The target is an SH3 domain-containing protein from unclassified Moorena, and the binder is a nanobody, a single antibody domain. The target site sets a mixed chemical problem. Its strands offer greasy and slender residues such as Ile37, Ile46, Gly47, Gly53 and Leu54. The neighbouring loops offer the acidic Glu75, the polar Thr76 and Asn77, and the prolines Pro78 and Pro93. A binder must bury nonpolar side chains against the first group while satisfying charge and hydrogen bonds in the second. Which of its residues should do which job?

Structures and changes in binding are all computed here; none has been measured.

Target sequence: MIRHFAPIALTLGILGFPLPISAANTPCYTVTRRSKITATPDGKIIGYVNKGGLYGQIAVARKHAHSSVTHVKLETNPNGWVVRGNLSKKSCPGTLTLGAQ

Starting nanobody: EVQLLESGGGLVQPGGSLRLSCAASGRTSSIYAMGWFRQAPGKGREFVATINWNIGRAYYGDSVKGRFTISRDNSKNTAYLQMNSLRAEDTAVYYCAALAGLYFNFFSGKSYPYWGQGTQVTVSS

The predicted pose of the binder on its target:
């Protein structure tokens, strides 16, 4: 039951050998109205982001596995969670590349 | 106030490599991201790469993806652009830029208030 790799998302259980992670179609978001940035979904307010801009997705939150996204963690300043309803999804003009070069 | 100083440009043959450096000074604690843009003669400025200073996530323009790598050195407040497999179409003035605002488009030069002087990269036989 308690077999978690959640704290080490980048180490996918391969000791000393990182998995190759190719370029991915990471979504971006523009903000449709001034919004709170929170430390956790619906958590403590750590900042605000104005309408506009273009920010990369770090993570998404859902209530359960088959539900819609409720919040998106964004590369805002500071990085943090914004309610999905205040966001419009866009393709990033660039490609995120993680992992081994 | 952030000052940026690029170095590492020059003349290189097709298929060659160069590494650009961008050293930041001044109020560097305000930097959120560092990026590279380039401008070829007669063309508009093009997004090349950007790196989130705090978490190290990097984005690349489609024309350079797989060939260029952006990185940073926290101890030197310096970003690097490793350019491999260079082509004639990579010939441009390369500008380092720093993002320090709260509201931005990561991929737009308009969001970057601080710019280096530019360094020429020429890829020619």
């Amino acid at each position: 039951m308690i077999r978690h790799f959640a704290p080490i998302a980048l180490t996918l259980g391969i000791l000393g050998f990182p998995l190759p992670i190719s370029a991915a179609n990471t979504p971006c978001y523009t903000v449709t109205r001034r919004s709170k940035i929170t430390a956790t979904p619906d958590g403590k307010i750590i900042g605000y982001v104005n309408k506009g801009g273009l920010y990369g997705q770090i993570a998404v939150a859902r209530k359960h596995a088959h539900s819609s996204v409720t919040h998106v963690k964004l590369e805002t300043n500071p990085n943090g969670w914004v309610v999905r309803g205040n966001l419009s999804k866009k393709s990033c003009p660039g490609t995120l590349t993680l992992g081994a070069q | 106030e952030v000052q940026l100083l690029e170095s590492g440009g020059g003349l290189v043959q097709p298929g060659g490599s160069l590494r650009l450096s961008c050293a930041a000074s001044g109020r560097t604690s305000s930097i959120y991201a560092m990026g590279w843009f380039r401008q070829a003669p007669g063309k508009g400025r093009e997004f090349v790469a950007t790196i989130n200073w705090n978490i190290g996530r990097a984005y690349y323009g489609d024309s350079v993806k797989g060939r260029f790598t952006i990185s940073r050195d926290n101890s030197k407040n310096t970003a690097y652009l490793q350019m491999n497999s260079l082509r004639a179409e990579d010939t441009a003035v390369y500008y380092c830029a720093a993002l320090a605002g709260l509201y931005f488009n990561f991929f737009s030069g308009k969001s970057y208030p601080y710019w280096g002087q530019g360094t020429q990269v020429t890829v020619s036989s």

Numbering runs sequentially along each chain shown, not by an antibody scheme. The binder's three variable loops are CDR1, CDR2 and CDR3. The starting design is the first parent, and a mutant replaces it only if predicted to bind better.

### Trial 1: positions 55, 59 and 104

What happens when the parent takes Ile55→Asp/Tyr59→Trp/Phe104→Gln, two changes in CDR2 and one in CDR3?

Result: Predicted affinity decreases sharply, and the parent stays. In the parent, Tyr59 hydrogen-bonds to the target's Glu75 and lies against Glu75 and Leu96. Phe104 pairs backbone to backbone with Leu54 and covers Tyr55, Thr76 and Asn77, while Ile55 makes only slight contact. The mutant has no reliable modelled pose, so its contacts cannot be compared. One plausible factor is Asp55, which brings negative charge near the target's acidic Glu75, but the three changes cannot be separated.

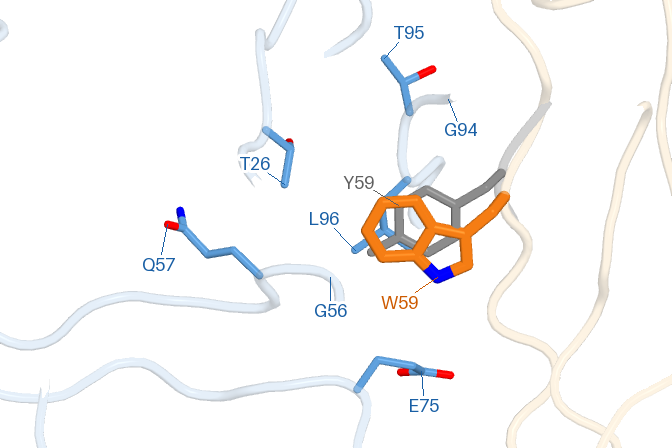
Tyr59→Trp, with the old side chain in gray, the new one in orange and target residues, including Glu75 and Leu96, in blue. The close-ups each come from a single predicted structure, whose polar contacts are dashed; the text counts only contacts that most of the models share.

### Trial 2: positions 103 and 104

How does the parent respond to Tyr103→Phe/Phe104→Ser, two neighbouring changes in CDR3?

Result: The mutant is more likely to bind, by the model, and becomes the new parent. Tyr103 had rested on the target's Val49 and Asn50. After a shift in pose, Phe103 sits among Ile37, Ile46, Gly47, Asn77 and Pro78, and its backbone bonds to Tyr55, Thr76 and Asn77. Position 104 gives up its pairing with Leu54 and its broad packing; Ser104 keeps one backbone hydrogen bond, to Thr76. A likely reason for the gain is that Phe, lacking Tyr's hydroxyl, suits a largely nonpolar pocket.

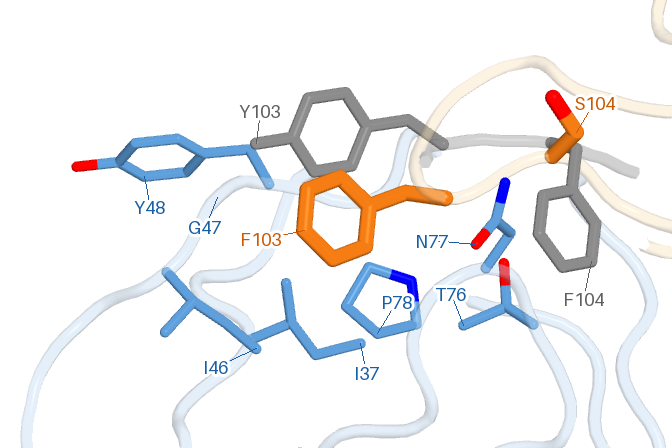
Tyr103→Phe/Phe104→Ser beside the target's Ile37, Ile46, Gly47, Asn77 and Pro78.

### Trial 3: positions 104 and 106

Can CDR3 be trimmed further, with Ser104→Gly/Phe106→Ser?

Result: The pair is predicted to be deleterious, and the parent is kept. Phe106 had lain against the target's Glu75, whereas Ser106 only grazes Asn77. Gly104 trades its backbone bond to Thr76 for one to Asn77. The pose moves, and Tyr32 in CDR1 loses its hydrogen bonds to Thr76 and Asn79 while coming to rest on Pro78. The small Ser106 probably covers too little surface, though Gly104 may share the blame.

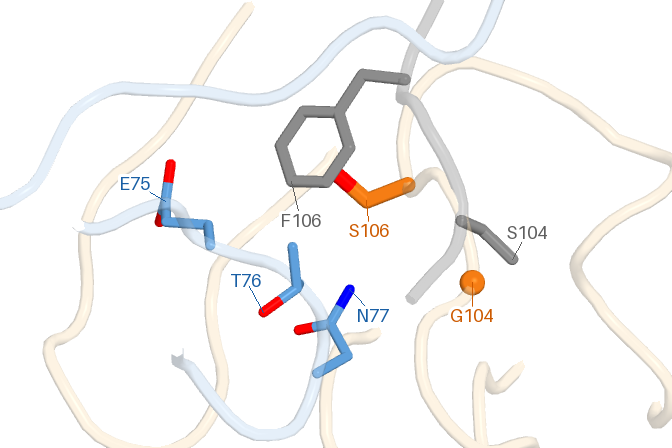
Ser104→Gly/Phe106→Ser near the target's Glu75, Thr76 and Asn77.

### Trial 4: positions 32 and 51

What do Tyr32→Val in CDR1 and Ile51→Gln in CDR2 do together?

Result: Binding is predicted to be essentially unchanged, so this neutral mutant is not carried forward. Tyr32 had bonded to the backbone of the target's Thr76 and to Asn79, and had covered Thr76 and Asn77. Val32 keeps only the contact with Asn77. Residue 51 has no steady contact with the target before or after. Phe106 gains packing on Thr76 as the pose shifts, which may offset part of the loss. Tyr32's hydrogen bonds therefore look less essential than their number suggests.

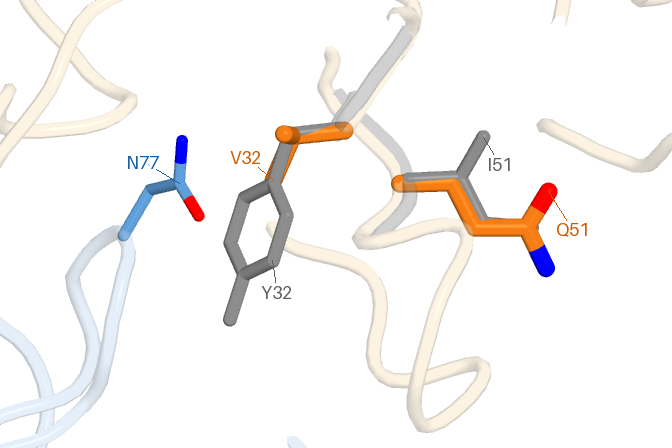
Tyr32→Val/Ile51→Gln, with the target's Asn77.

### Trial 5: positions 103 and 104

Will a branched side chain serve at each position, as in Phe103→Ile/Ser104→Thr?

Result: This mutant is much less likely to bind, by the model, and the parent stays. Phe103 had reached the target's Ile37, Ile46, Gly47, Asn77 and Pro78; Ile103 retains only Asn77, plus a backbone bond to Tyr55. Thr104 gains backbone pairing with Leu54, but that does not rescue the prediction. Ile is nonpolar but has no aromatic ring, so it probably fills the pocket less well.

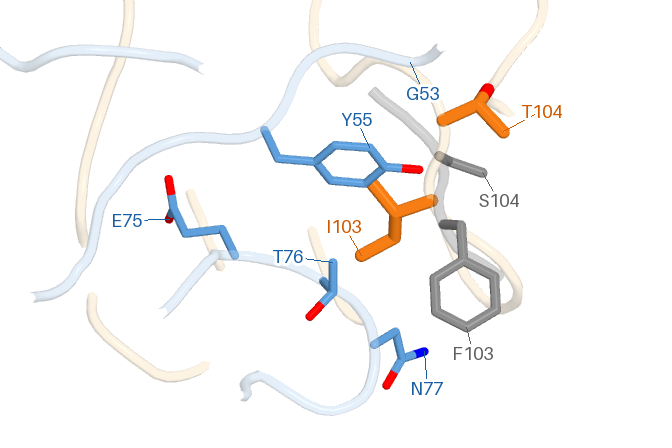
Phe103→Ile/Ser104→Thr around the target's Tyr55, Thr76 and Asn77.

### Trial 6: positions 99 and 107

What if CDR3 takes Leu99→Tyr/Phe107→Asp?

Result: The changes are predicted to be very harmful, and the parent is kept. Leu99 has no steady contact with the target, but Phe107 covers Cys28, Leu54 and Pro93. No trustworthy pose emerges for the mutant. Placing a charged Asp where a ring met mostly nonpolar residues is a reasonable suspect, although Tyr99 cannot be cleared.

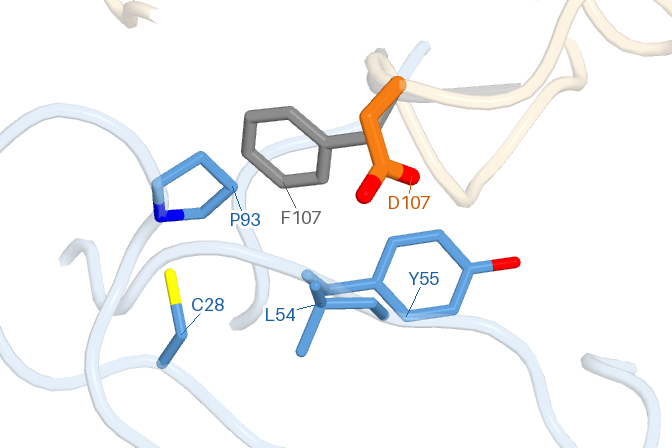
Phe107→Asp beside the target's Cys28, Leu54 and Pro93.

### Trial 7: positions 102 and 104

Does CDR3 accept two nonpolar replacements, Leu102→Ile/Ser104→Leu?

Result: Predicted affinity decreases by a large margin, and the parent stays. Ile102 still rests on the target's Asn77, as Leu102 did. Leu104 only skims Tyr55 and loses the backbone bond to Thr76 that Ser104 made. Nearby, the backbones of Ala100 and Phe103 lose bonds to Asn77 and Thr76. These modest differences do not fully explain so large a drop.

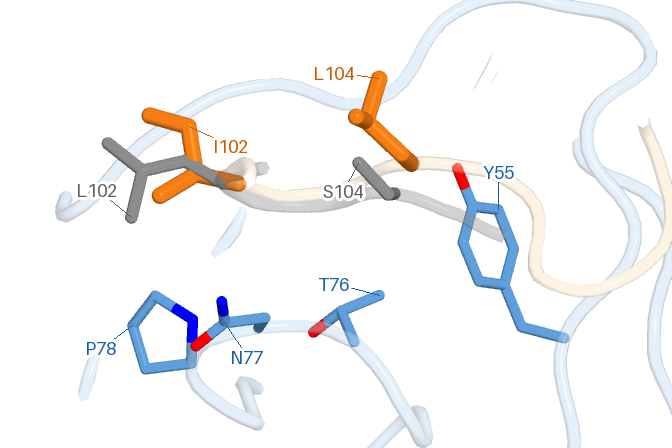
Leu102→Ile/Ser104→Leu near the target's Tyr55, Thr76 and Asn77.

### Trial 8: positions 32 and 106

How does the parent fare with Tyr32→Asn in CDR1 and Phe106→Met in CDR3?

Result: The mutant is predicted to be worse, and the parent is retained. Asn32 keeps contact with the target's Asn77 but loses Tyr32's other interactions, while Met106 still lies against Glu75, as Phe106 did. The pose shifts, and backbone bonds from Ala100 and Gly101 to Asn77, and from Phe103 to Thr76, disappear. Val32 also touched Asn77 alone without a predicted penalty, so Asn's polarity may matter more here than lost contact area.

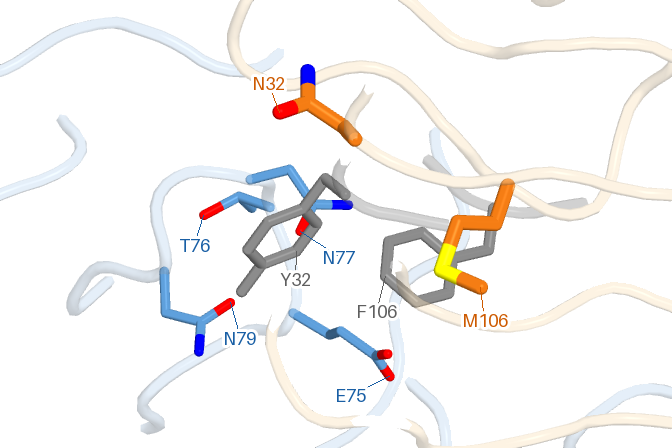
Tyr32→Asn/Phe106→Met against the target's Glu75, Thr76, Asn77 and Asn79.

### Trial 9: positions 32, 57 and 107

Can all three loops change at once, with Tyr32→His/Arg57→Asn/Phe107→Tyr?

Result: The set is predicted to be strongly deleterious, and the parent stays. In the parent, Arg57 in CDR2 forms a salt bridge with the target's Glu75 and bonds to the backbone of Gln57. The mutant cannot be placed with confidence. Asn57 has no charge with which to replace that salt bridge, a likely contributor, but the other two changes are entangled with it.

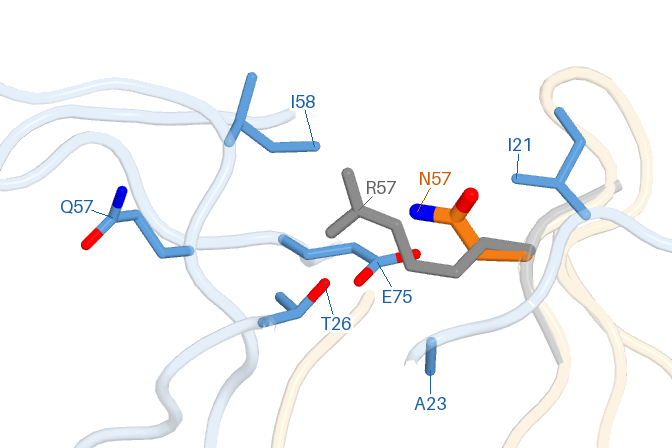
Arg57→Asn, with the target's Gln57 and Glu75.

### Trial 10: positions 59 and 105

What follows from Tyr59→Ala in CDR2 and Asn105→Val in CDR3?

Result: By the model, binding becomes far less likely, and the parent is kept. Tyr59 had bonded to the target's Glu75 and covered Glu75 and Cys92; Asn105 had leaned on Tyr55. The mutant's pose is too uncertain to read. Ala has neither a ring nor a hydroxyl to replace Tyr59's contacts, which may account for part of the loss.

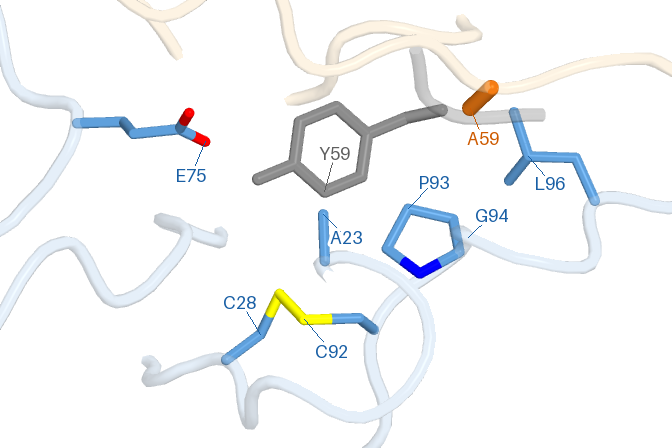
Tyr59→Ala beside the target's Glu75 and Cys92.

### Trial 11: positions 57 and 103

Are Arg57→Tyr in CDR2 and Phe103→Met in CDR3 acceptable substitutes?

Result: Together they are predicted to be very harmful, and the parent stays. Arg57's salt bridge with the target's Glu75 and Phe103's place among Ile37, Ile46 and Pro78 are both at stake, and no dependable pose replaces them. Tyr57 lacks Arg's positive charge and Met103 lacks an aromatic ring; either could matter, and the trial does not say which.

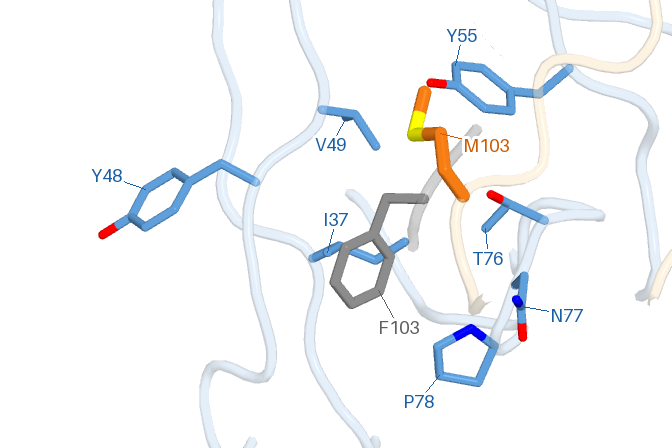
Phe103→Met near the target's Ile37, Asn77 and Pro78.

### Trial 12: positions 105 and 107

What does CDR3 make of Asn105→Leu/Phe107→Asp?

Result: Predicted affinity decreases greatly, and the parent is retained. Asn105 had met the target's Tyr55, and Phe107 had covered Cys28, Leu54 and Pro93. The model again finds no pose to trust. Asp107 has now appeared in two failed predictions with different partners, consistent with charge being unwelcome beside this nonpolar patch, though neither trial isolates it.

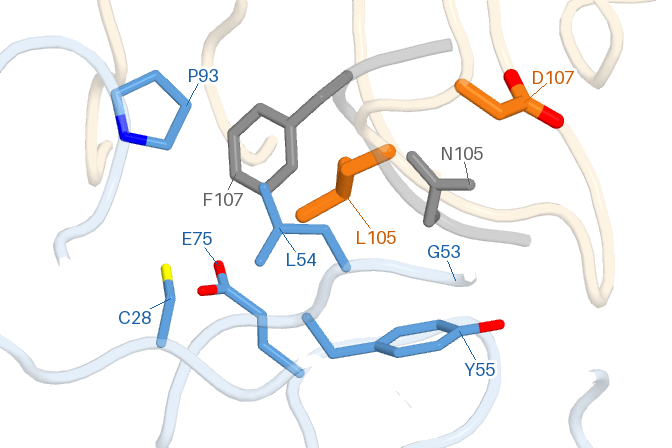
Asn105→Leu/Phe107→Asp around the target's Cys28, Leu54, Tyr55 and Pro93.

### Trial 13: positions 32, 100 and 106

How do Tyr32→Phe in CDR1 and Ala100→Thr/Phe106→Met in CDR3 perform as a set?

Result: The set is predicted to be beneficial, and this mutant becomes the parent. Phe32 gives up Tyr32's hydrogen bonds to the target's Thr76 and Asn79 but lies against Glu75, Thr76 and Asn77. Thr100 keeps the backbone bond to Asn77, and Met106 keeps contact with Glu75. Phe107 also gains contact with Tyr55. Retaining a ring at 32 without a hydroxyl that needs a partner may help, but credit belongs to the set.

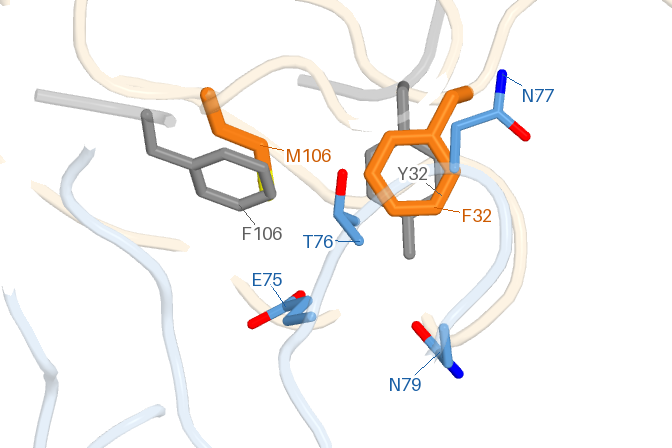
Tyr32→Phe/Phe106→Met over the target's Glu75, Thr76 and Asn77.

### Trial 14: positions 104 and 105

What if two CDR3 neighbours become Ser104→Gln/Asn105→Asp?

Result: The mutant is more likely to bind, by the model, and is carried forward as the parent. Asp105 rests on the target's Gly53 and Leu54, and its side chain hydrogen-bonds to Leu54's backbone. Gln104 merely brushes Tyr55 and loses the backbone bond to Thr76; Phe107 loses its contact with Tyr55. The new Asp105 bond is the likeliest source of the gain. Gln104 also appeared in the failed first mutant, so its company evidently matters.

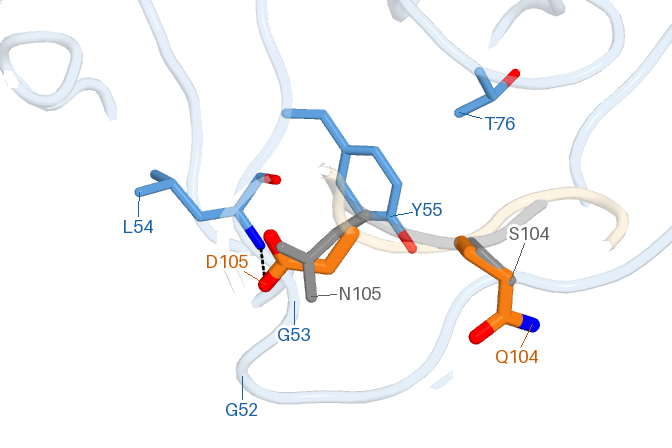
Ser104→Gln/Asn105→Asp beside the target's Gly53, Leu54 and Tyr55.

### Trial 15: positions 32, 104 and 107

Can the parent absorb Phe32→Asn in CDR1 with Gln104→Val/Phe107→Trp in CDR3?

Result: The combination is predicted to be severely deleterious, and the parent stays. Phe32 had covered the target's Glu75, Thr76 and Asn77, and Phe107 had covered Cys28, Leu54 and Pro93. The mutant yields no reliable pose. The polar Asn32 and the bulkier Trp107 are both plausible causes that this trial cannot separate.

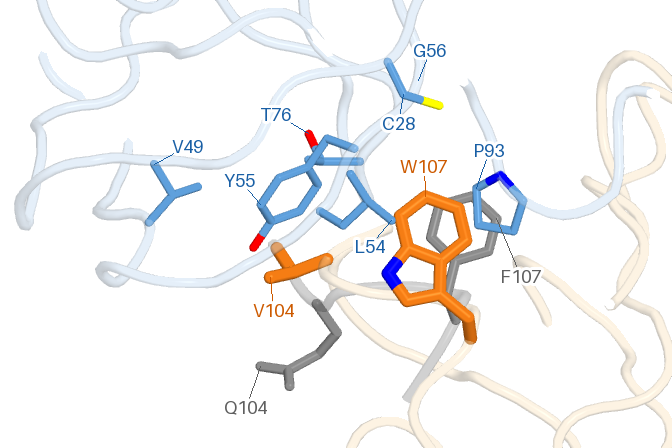
Gln104→Val/Phe107→Trp near the target's Cys28, Leu54, Tyr55 and Pro93.

### Trial 16: positions 55, 102 and 105

What happens with Ile55→His in CDR2 and Leu102→Ser/Asp105→Leu in CDR3?

Result: The mutant is much less likely to bind, by the model, and the parent is kept. His55 gains a hydrogen bond to the target's Glu75, but Ser102 barely meets Asn77, which Leu102 had covered. Leu105 touches Gly53 and Tyr55 yet loses the bond to Leu54's backbone, which a nonpolar side chain cannot make. That loss probably contributes, alongside the weaker contact at 102.

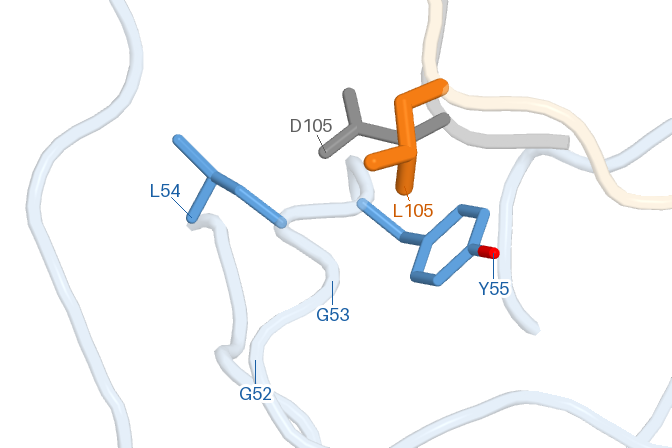
Asp105→Leu, with the target's Gly53, Leu54 and Tyr55.

### The best design and what the target wants

The best design is the parent from Trial 14, predicted to bind far better than the start. It carries Tyr32→Phe, Ala100→Thr, Tyr103→Phe, Phe104→Gln, Asn105→Asp and Phe106→Met.

Final nanobody: EVQLLESGGGLVQPGGSLRLSCAASGRTSSIFAMGWFRQAPGKGREFVATINWNIGRAYYGDSVKGRFTISRDNSKNTAYLQMNSLRAEDTAVYYCAALTGLFQDMFSGKSYPYWGQGTQVTVSS

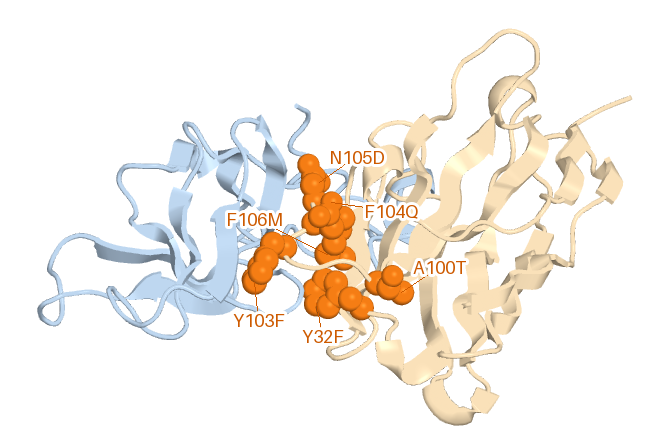
The whole final complex, with the target in pale blue, the binder in pale orange and the changed side chains as orange spheres.

The predictions favor a binder that places aromatic rings on the greasy patches and polar or charged groups where the target can answer them. Position 103 wants Phe among the target's Ile37, Ile46 and Pro78; Ile and Met there both accompany large predicted losses. Position 107 also favors Phe, against Cys28, Leu54 and Pro93. Asp, Tyr and Trp all appear there in failed mutants, though always with other changes.

Around the target's Glu75, the predictions favor keeping Arg57 for its salt bridge and Tyr59 for its hydrogen bond and packing. No replacement tried at either position succeeds, but none was tested alone. Position 32 favors a nonpolar side chain, with Phe in the best design and Val apparently tolerated; mutants with Asn or His fare worse. At 106, Met or Phe can cover Glu75, while Ser appears too small.

At 105, Asp is favored for its bond to Leu54's backbone, and mutants with Leu or Val there do poorly. Position 104 is subtler: Ser and Gln occur in improved designs, while Gly, Thr, Leu and Val occur only in worse ones, and the contacts do not fully explain why. Leu102 is best left covering Asn77, since mutants with Ile or Ser there lose heavily. Above all, avoid charge at 107, loss of the ring at 103 and loss of positive charge at 57, remembering that these lessons rest on combined changes and computed outcomes.